Scientist: What surface does this 63-residue minibinder cover on its target, an AlpA family transcriptional regulator from Alphaproteobacteria?

The target is: MTEFSQPASAGTPEVCLPPHLRKPRLRRWEASEYLELVHGIQQSPATLAKKASTGGGPPYHKSVRSPLYPRDELDRWAVAYMGGLVRHSSDTGAAA

The starting binder is: MNIIDIYKKYNGDKGLMYDAMDALKMSAARMEEFEKNGSVEISEKEYKAFEKAVEEIKAEEAQ

Backbone model:
């Protein structure tokens, strides 16, 4: 079995996701699960809802029923959220 | 009134609860309360609206 649970792998990452995450756009609770599973970022649905109100969260489509988070945008947001790589705890996040 | 009875009725389906909360535009504070306690205290009016929202979501999934 190929390890596509972490989409940093090349190929067909969508087929390695749980079925409910195999969509180009995810509901808020699915987005929360995706960020943790794929990027290791803990952002609960309540936290995402708070950021949707205050700003700074992943971009999403407003829908009649629920917000929809494009998976690509979650990936981009996650990279920005993690910041730059460091080698020392006193570094400011400059690339190595 | 409390949504815990609806949560239990649908076998602890957290996704369903979150979808219903989003459909009703419930606050992030209410979602956080649910995450911490597994329950949310709400008015009878809100409870009826929540129950209806859950039923509508399930009906759409069954179609």
């Amino acid at each position: 079995m190929t390890e596509f649970s972490q989409p940093a792998s090349a190929g067909t990452p969508e087929v390695c996701l749980p079925p409910h995450l195999r969509k180009p756009r995810l509901r808020r609770w699915e987005a929360s699960e995706y960020l943790e599973l794929v990027h290791g970022i803990q952002q609960s649905p309540a936290t995402l809802a708070k950021k949707a109100s205050t700003g700074g969260g992943p971009p999403y489509h407003k829908s009649v029923r629920s917000p929809l988070y494009p998976r690509d945008e979650l990936d981009r947001w996650a990279v920005a959220y993690m910041g730059g790589l460091v080698r020392h705890s006193s570094d400011t996040g400059a690339a190595a | 009134m409390n949504i815990i009875d609806i949560y239990k009725k649908y076998n602890g389906d957290k996704g369903l609860m979150y979808d219903a909360m989003d459909a009703l535009k419930m606050s992030a504070a209410r979602m956080e309360e649910f995450e911490k306690n597994g329950s949310v205290e709400i008015s009878e009016k809100e409870y009826k609206a929540f129950e209806k929202a859950v039923e509508e979501i399930k009906a759409e999934e069954a179609q």

Colleague: It covers an arginine-rich patch formed by target R27, R28, W29 and the loop from V64 to P67, plus a stretch containing S44, P45, A46, A49 and K50. All the structures and binding effects we discuss are computed predictions, not measurements.

Scientist: Each round modifies the incumbent, our best design so far. Binder A28, in helix 3, rests against target A49 and K50, while binder E32 grazes target A46. Would you expect A28K+E32N to help engagement?

Colleague: No, it should hinder engagement severely, and no reliable binding arrangement emerges. Position 28 may have room only for a small side chain, though either replacement could be responsible.

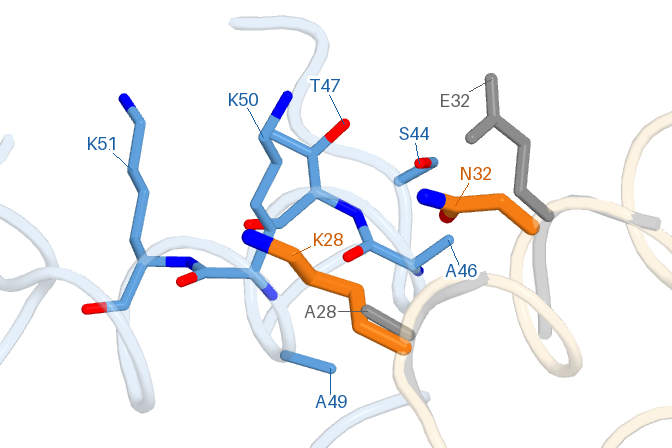
A28K+E32N is overlaid on the earlier pose near target A46, A49 and K50, with old side chains gray, new ones orange and target residues blue. Each close-up shows one of several predicted models, with close polar atoms joined by dashes; only those that persist from model to model count as bonds in the text.

Scientist: Binder A23, in helix 2, just brushes target R65. Could you check whether A23S gives the target a stronger partner?

Colleague: No, the prediction is a roughly equivalent one, so the incumbent stays. Serine sits more fully against R65, apparently to little effect.

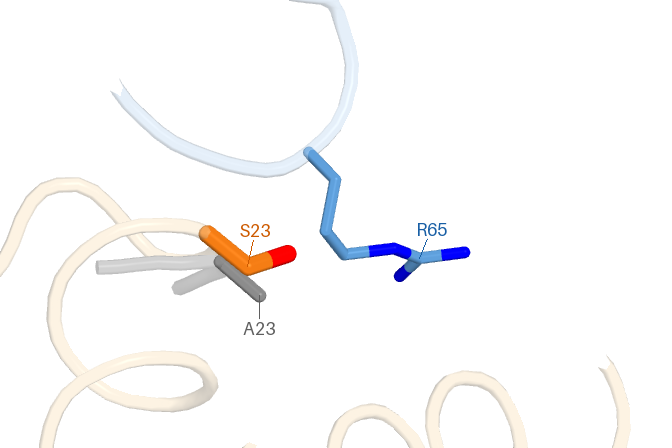
A23S is shown beside target R65.

Scientist: In helix 2, binder D19 forms a salt bridge with target R27 and a hydrogen bond to target W29. I'm curious whether D19E+A23D, which also replaces that alanine, holds the target more firmly.

Colleague: No, about as firmly in the model, so neither is kept. Binder E19 still pairs with R27 but loses the W29 bond, while binder D23 gains a salt bridge to target R65. Gain and loss may cancel.

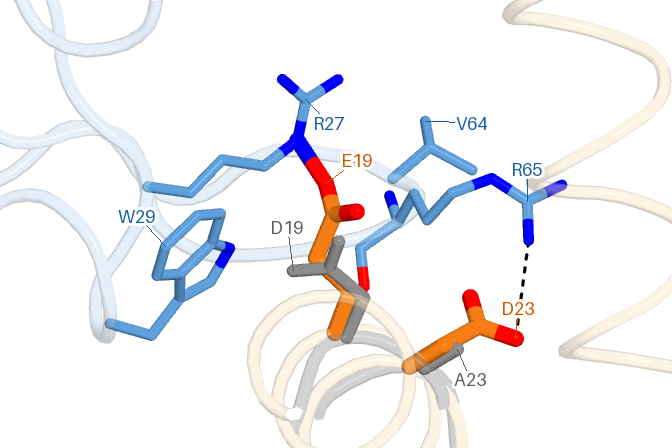
D19E+A23D is shown with target R27, W29 and R65.

Scientist: Also in helix 2, binder Y18 lies against target W29 and P45. Binder D22 contacts target R28 and P67, pairing with the arginine's charge. Does Y18L+D22H sacrifice binding strength?

Colleague: Yes, predicted strength falls sharply, and the binder cannot be placed with confidence. Losing an aromatic ring and a salt bridge together is a plausible cause.

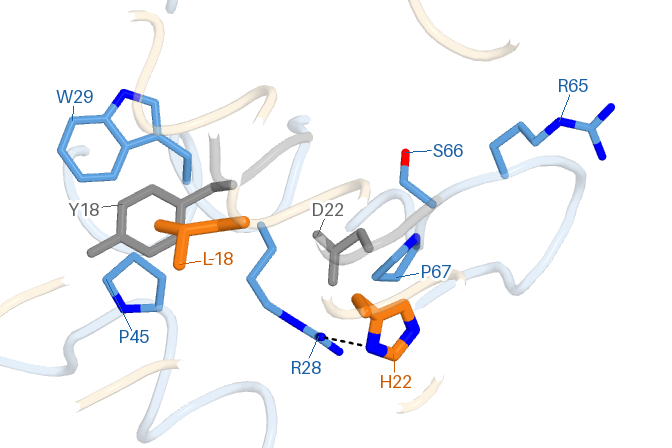
Y18L+D22H is shown with target R28, W29, P45 and P67.

Scientist: Binder E60, in helix 4, forms a salt bridge with target R65. Would you expect Y18W+E60D, which shortens it and enlarges the ring against target W29, to help?

Colleague: No, it should hinder engagement. Binder W18 still meets target W29 and P45, and binder D60 keeps the bridge, so the contacts don't explain the decline.

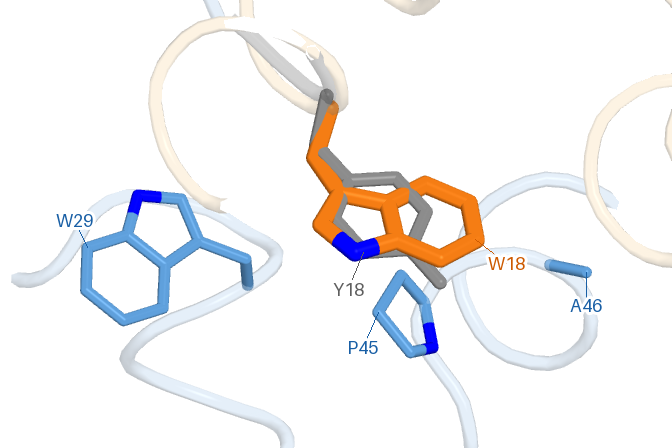
Y18W is shown with target W29, P45 and A46.

Scientist: D19E+D22I changes the binder acids paired with target R27 and R28. Could you check whether it makes a stronger partner?

Colleague: No, a weaker one is predicted. Binder E19 touches R27 and hydrogen-bonds to target S66, and binder I22 leans on R28, but both salt bridges are gone. These arginines probably favor opposite charges over simple contact.

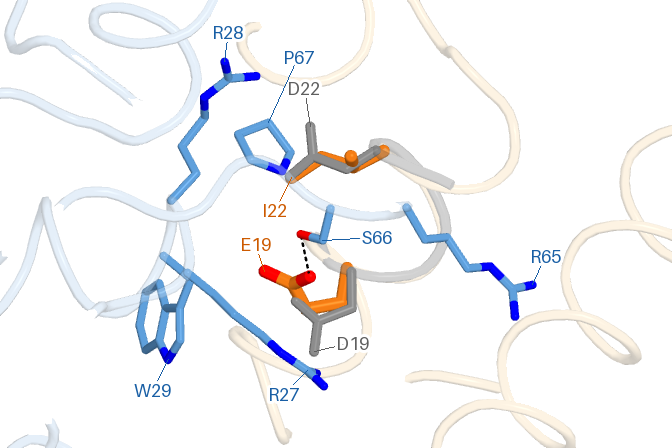
D19E+D22I is shown with target R27, R28 and S66.

Scientist: Binder G15, in helix 2, skims target W29, the hydrogen-bond partner of binder D19. I'd appreciate your insight on whether G15A+D19P holds the target more firmly.

Colleague: No, less firmly, by prediction. Both new residues touch W29, the proline also meets target R27, and binder M31 reaches target P45. However, proline gives up the aspartate's polar bonds and may distort the helix, which could outweigh the added packing.

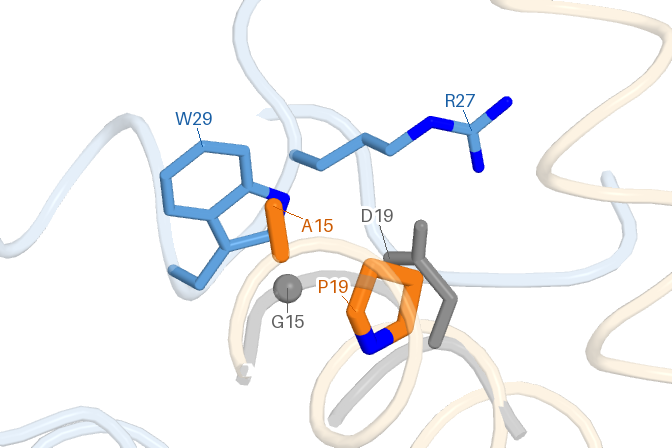
G15A+D19P is shown with target R27 and W29.

Scientist: Y18V+A23W shrinks the binder residue on target W29 and P45 and enlarges the one brushing target R65. Does it sacrifice strength?

Colleague: Yes, modelled strength drops. Valine keeps both neighbors and tryptophan settles against R65, but binder D19 loses its bond to W29. That loss, or valine's smaller surface, may be the cost.

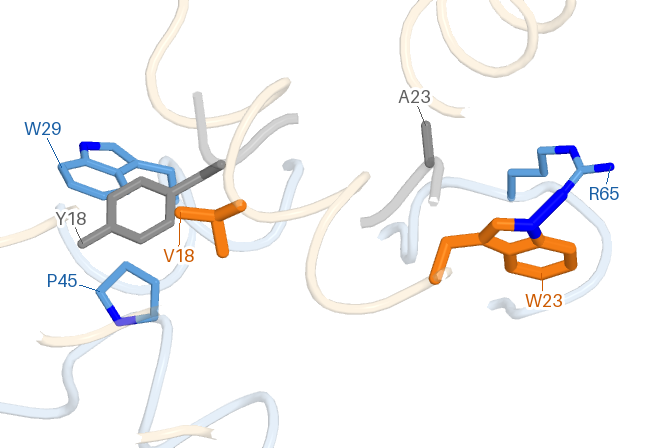
Y18V+A23W is shown with target W29, P45 and R65.

Scientist: Would you expect G15T alone, at the binder glycine that skims target W29, to help engagement?

Colleague: Yes, it should help, and this becomes the incumbent. Threonine nestles against target R27, W29 and E30, and binder K14 now reaches W29, although binder D19 loses its hydrogen bond there. A modest side chain probably fills space that glycine leaves empty.

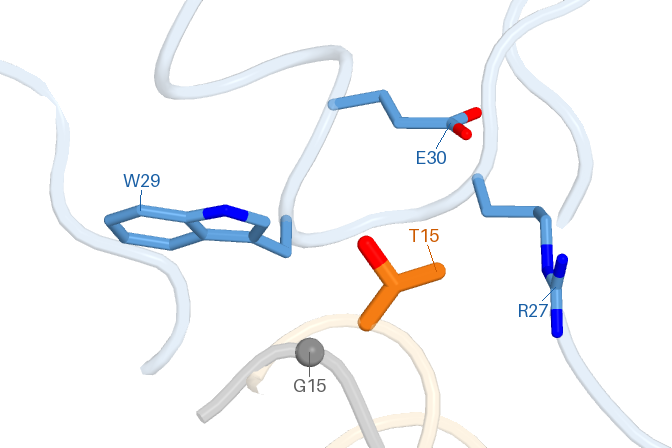
G15T is shown with target R27, W29 and E30.

Scientist: In helix 4, binder E56 hardly reaches target R65, and binder E61 forms a salt bridge with target R27. Could you check whether E56R+E61R makes a stronger partner?

Colleague: Yes, a stronger one is predicted, and both carry forward. Binder R56 lies against R65 despite their like charges, and binder R61 only grazes target W29, which hardly explains a gain. The benefit may be indirect: binder D19 regains its W29 bond, while binder D22 and M31 gain packing against target R28 and P45, respectively. Meanwhile, binder K14 leaves W29, and binder T15 leaves target R27 and E30.

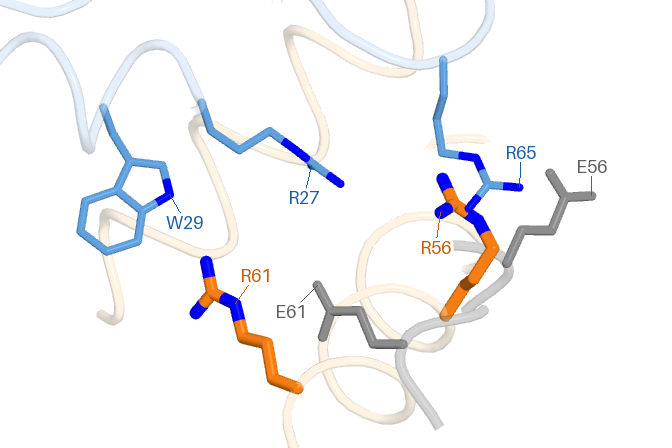
E56R+E61R is shown with target R27, W29 and R65.

Scientist: Binder E35, in helix 3, rests on target A46 and hydrogen-bonds to its backbone and to target S44. I'm curious whether Y18D+E35V, which also removes the ring against target W29, binds more firmly.

Colleague: No, far less firmly in the prediction, with no dependable pose. Valine's side chain cannot make those bonds, and aspartate is a poor substitute for a ring, so two anchors may fail together.

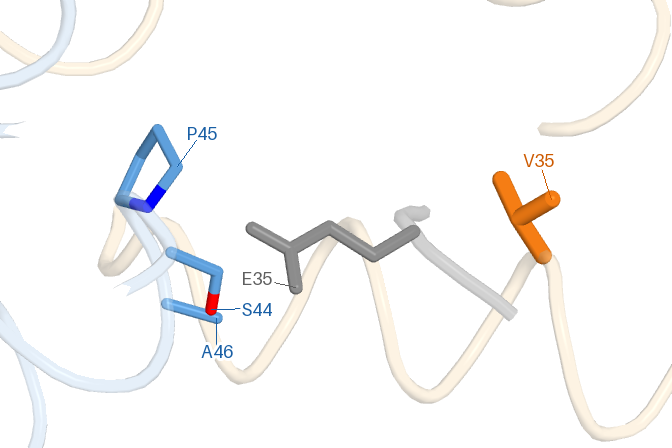
E35V is overlaid on the earlier pose near target S44, P45 and A46.

Scientist: Binder I4, in helix 1, has no lasting target contact, and binder A23 lightly touches target R65 and S66. Does I4K+A23S sacrifice strength?

Colleague: No, predicted strength improves, and both join the incumbent. Lysine makes no lasting contact either and serine's touch stays light, so the contacts offer no explanation. The earlier neutral result for A23S hints at I4K, but comes from a different background.

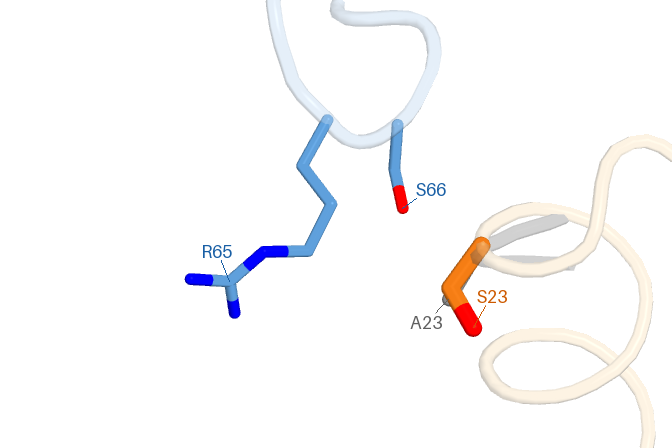
A23S is shown with target R65 and S66.

Scientist: Binder A28 still sits against target A49 and K50, and binder E32 now forms a salt bridge with that lysine. Would you expect A28L+E32L to help?

Colleague: No, it should hinder engagement greatly, leaving no trustworthy placement. One leucine may crowd the alanine's niche, while the other cannot pair with a charge.

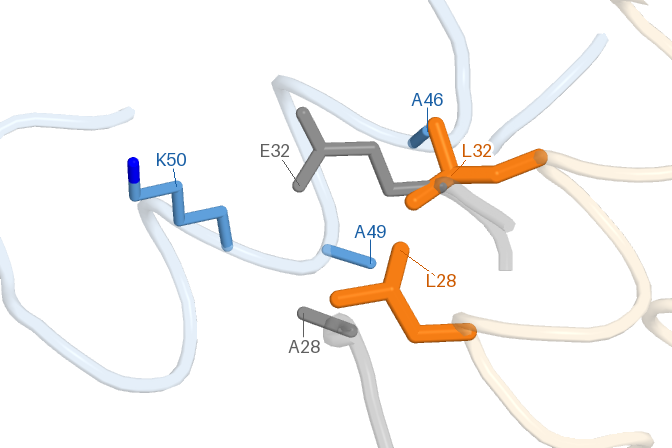
A28L+E32L is shown with target A46, A49 and K50.

Scientist: D22Y+E35W puts rings in place of the binder acids bonded to target R28, S44 and A46. Could you check whether that makes a stronger partner?

Colleague: No, a much weaker one is expected, and its position is uncertain. Bulky neutral rings probably cannot reproduce the acids' salt bridge and hydrogen bonds.

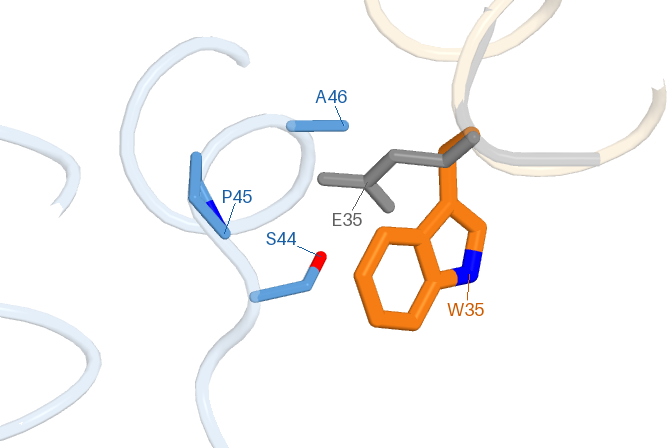
E35W is overlaid on the earlier pose near target S44, P45 and A46.

Scientist: E35L+R56Y replaces the binder glutamate bonded to target S44 and A46 and the arginine beside target R65. I wonder whether it holds the target more firmly.

Colleague: No, much less firmly as modelled, with no convincing complex. Any relief of charge repulsion seems outweighed. Losing E35 again accompanies a large decline, though never as a lone replacement.

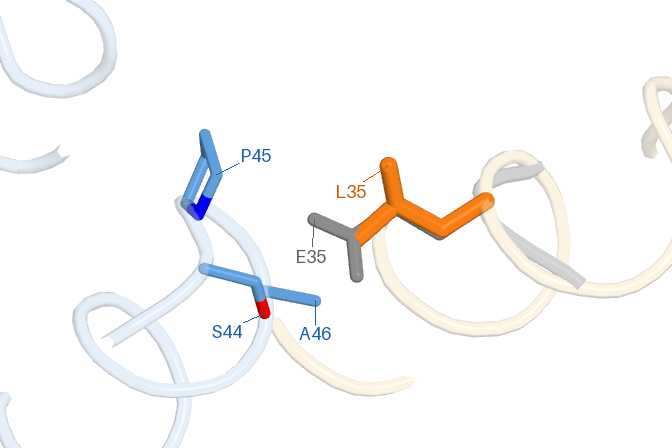
E35L is overlaid on the earlier pose near target S44, P45 and A46.

Scientist: Binder T15 touches target W29, and binder A28 abuts target A49 and K50. Does T15Y+A28E sacrifice strength?

Colleague: Yes, a great deal of predicted strength, and no clear pose remains. Glutamate might seem suited to K50, but both replacements add bulk where space may be tight.

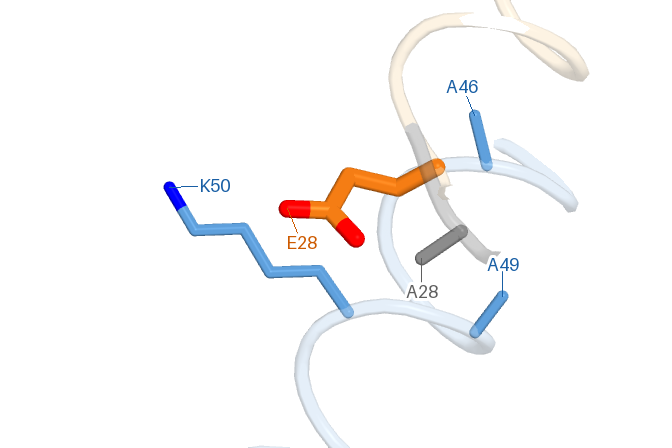
A28E is shown with target A46, A49 and K50.

Scientist: Binder T15 and D19 both contact target W29, and D19 also pairs with target R27. Would you expect T15L+D19W to help?

Colleague: No, it should hinder engagement badly, and the model settles on no reliable arrangement. Larger hydrophobic side chains may crowd W29 while depriving R27 of its partner.

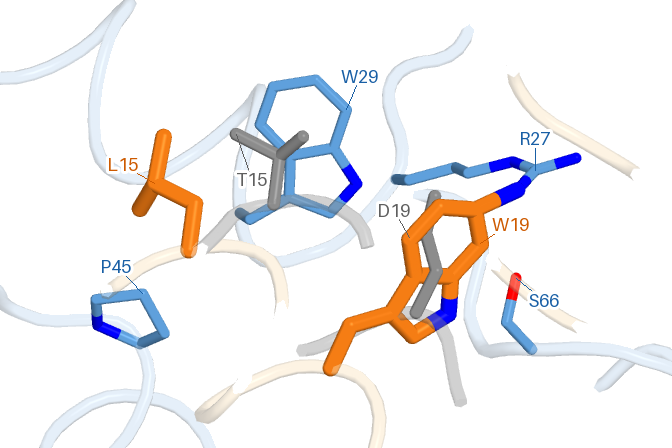
T15L+D19W is shown with target R27, W29, P45 and S66.

Scientist: Which design is best overall?

Colleague: The one carrying I4K+G15T+A23S+E56R+E61R. It is predicted to bind far better than the start, with a confidently modelled interface. Its sequence is: MNIKDIYKKYNGDKTLMYDAMDSLKMSAARMEEFEKNGSVEISEKEYKAFEKAVERIKAERAQ

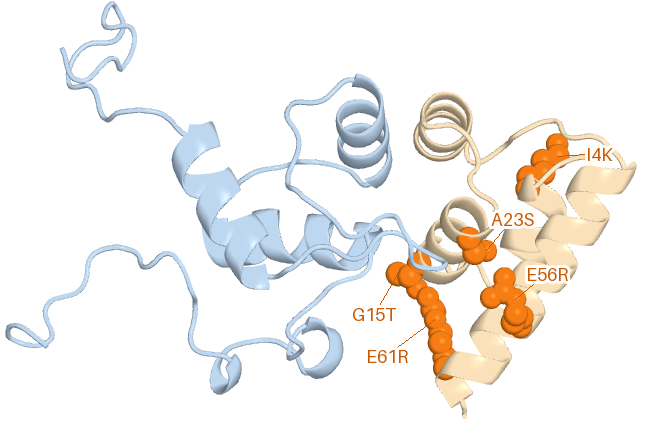
The final complex shows the target in pale blue and the binder in pale orange, with side chains that differ from the start as orange spheres.

Scientist: So what does this target want from a binder?

Colleague: The predictions favor acids facing its positive charges: binder D19, D22, E32 and E60 pair with target R27, R28, K50 and R65, respectively. They also favor binder E35 for hydrogen bonds to target S44 and the A46 backbone, while binder K25 bonds to the backbone of target R65. Acid is not preferred everywhere, since arginines at binder positions 56 and 61 together do better than glutamates.

For packing, they favor a modest threonine at binder position 15 against target W29, tyrosine at 18 against target W29 and P45, and a small alanine at 28 against target A49 and K50. Binder M31 adds hydrophobic contact with target P45 and A46.

They argue against enlarging binder position 28, replacing Y18, putting proline in helix 2, or trading the acids at 19, 22, 32 and 35 for hydrophobic residues. Those warnings come from paired replacements, so each position's share remains an inference.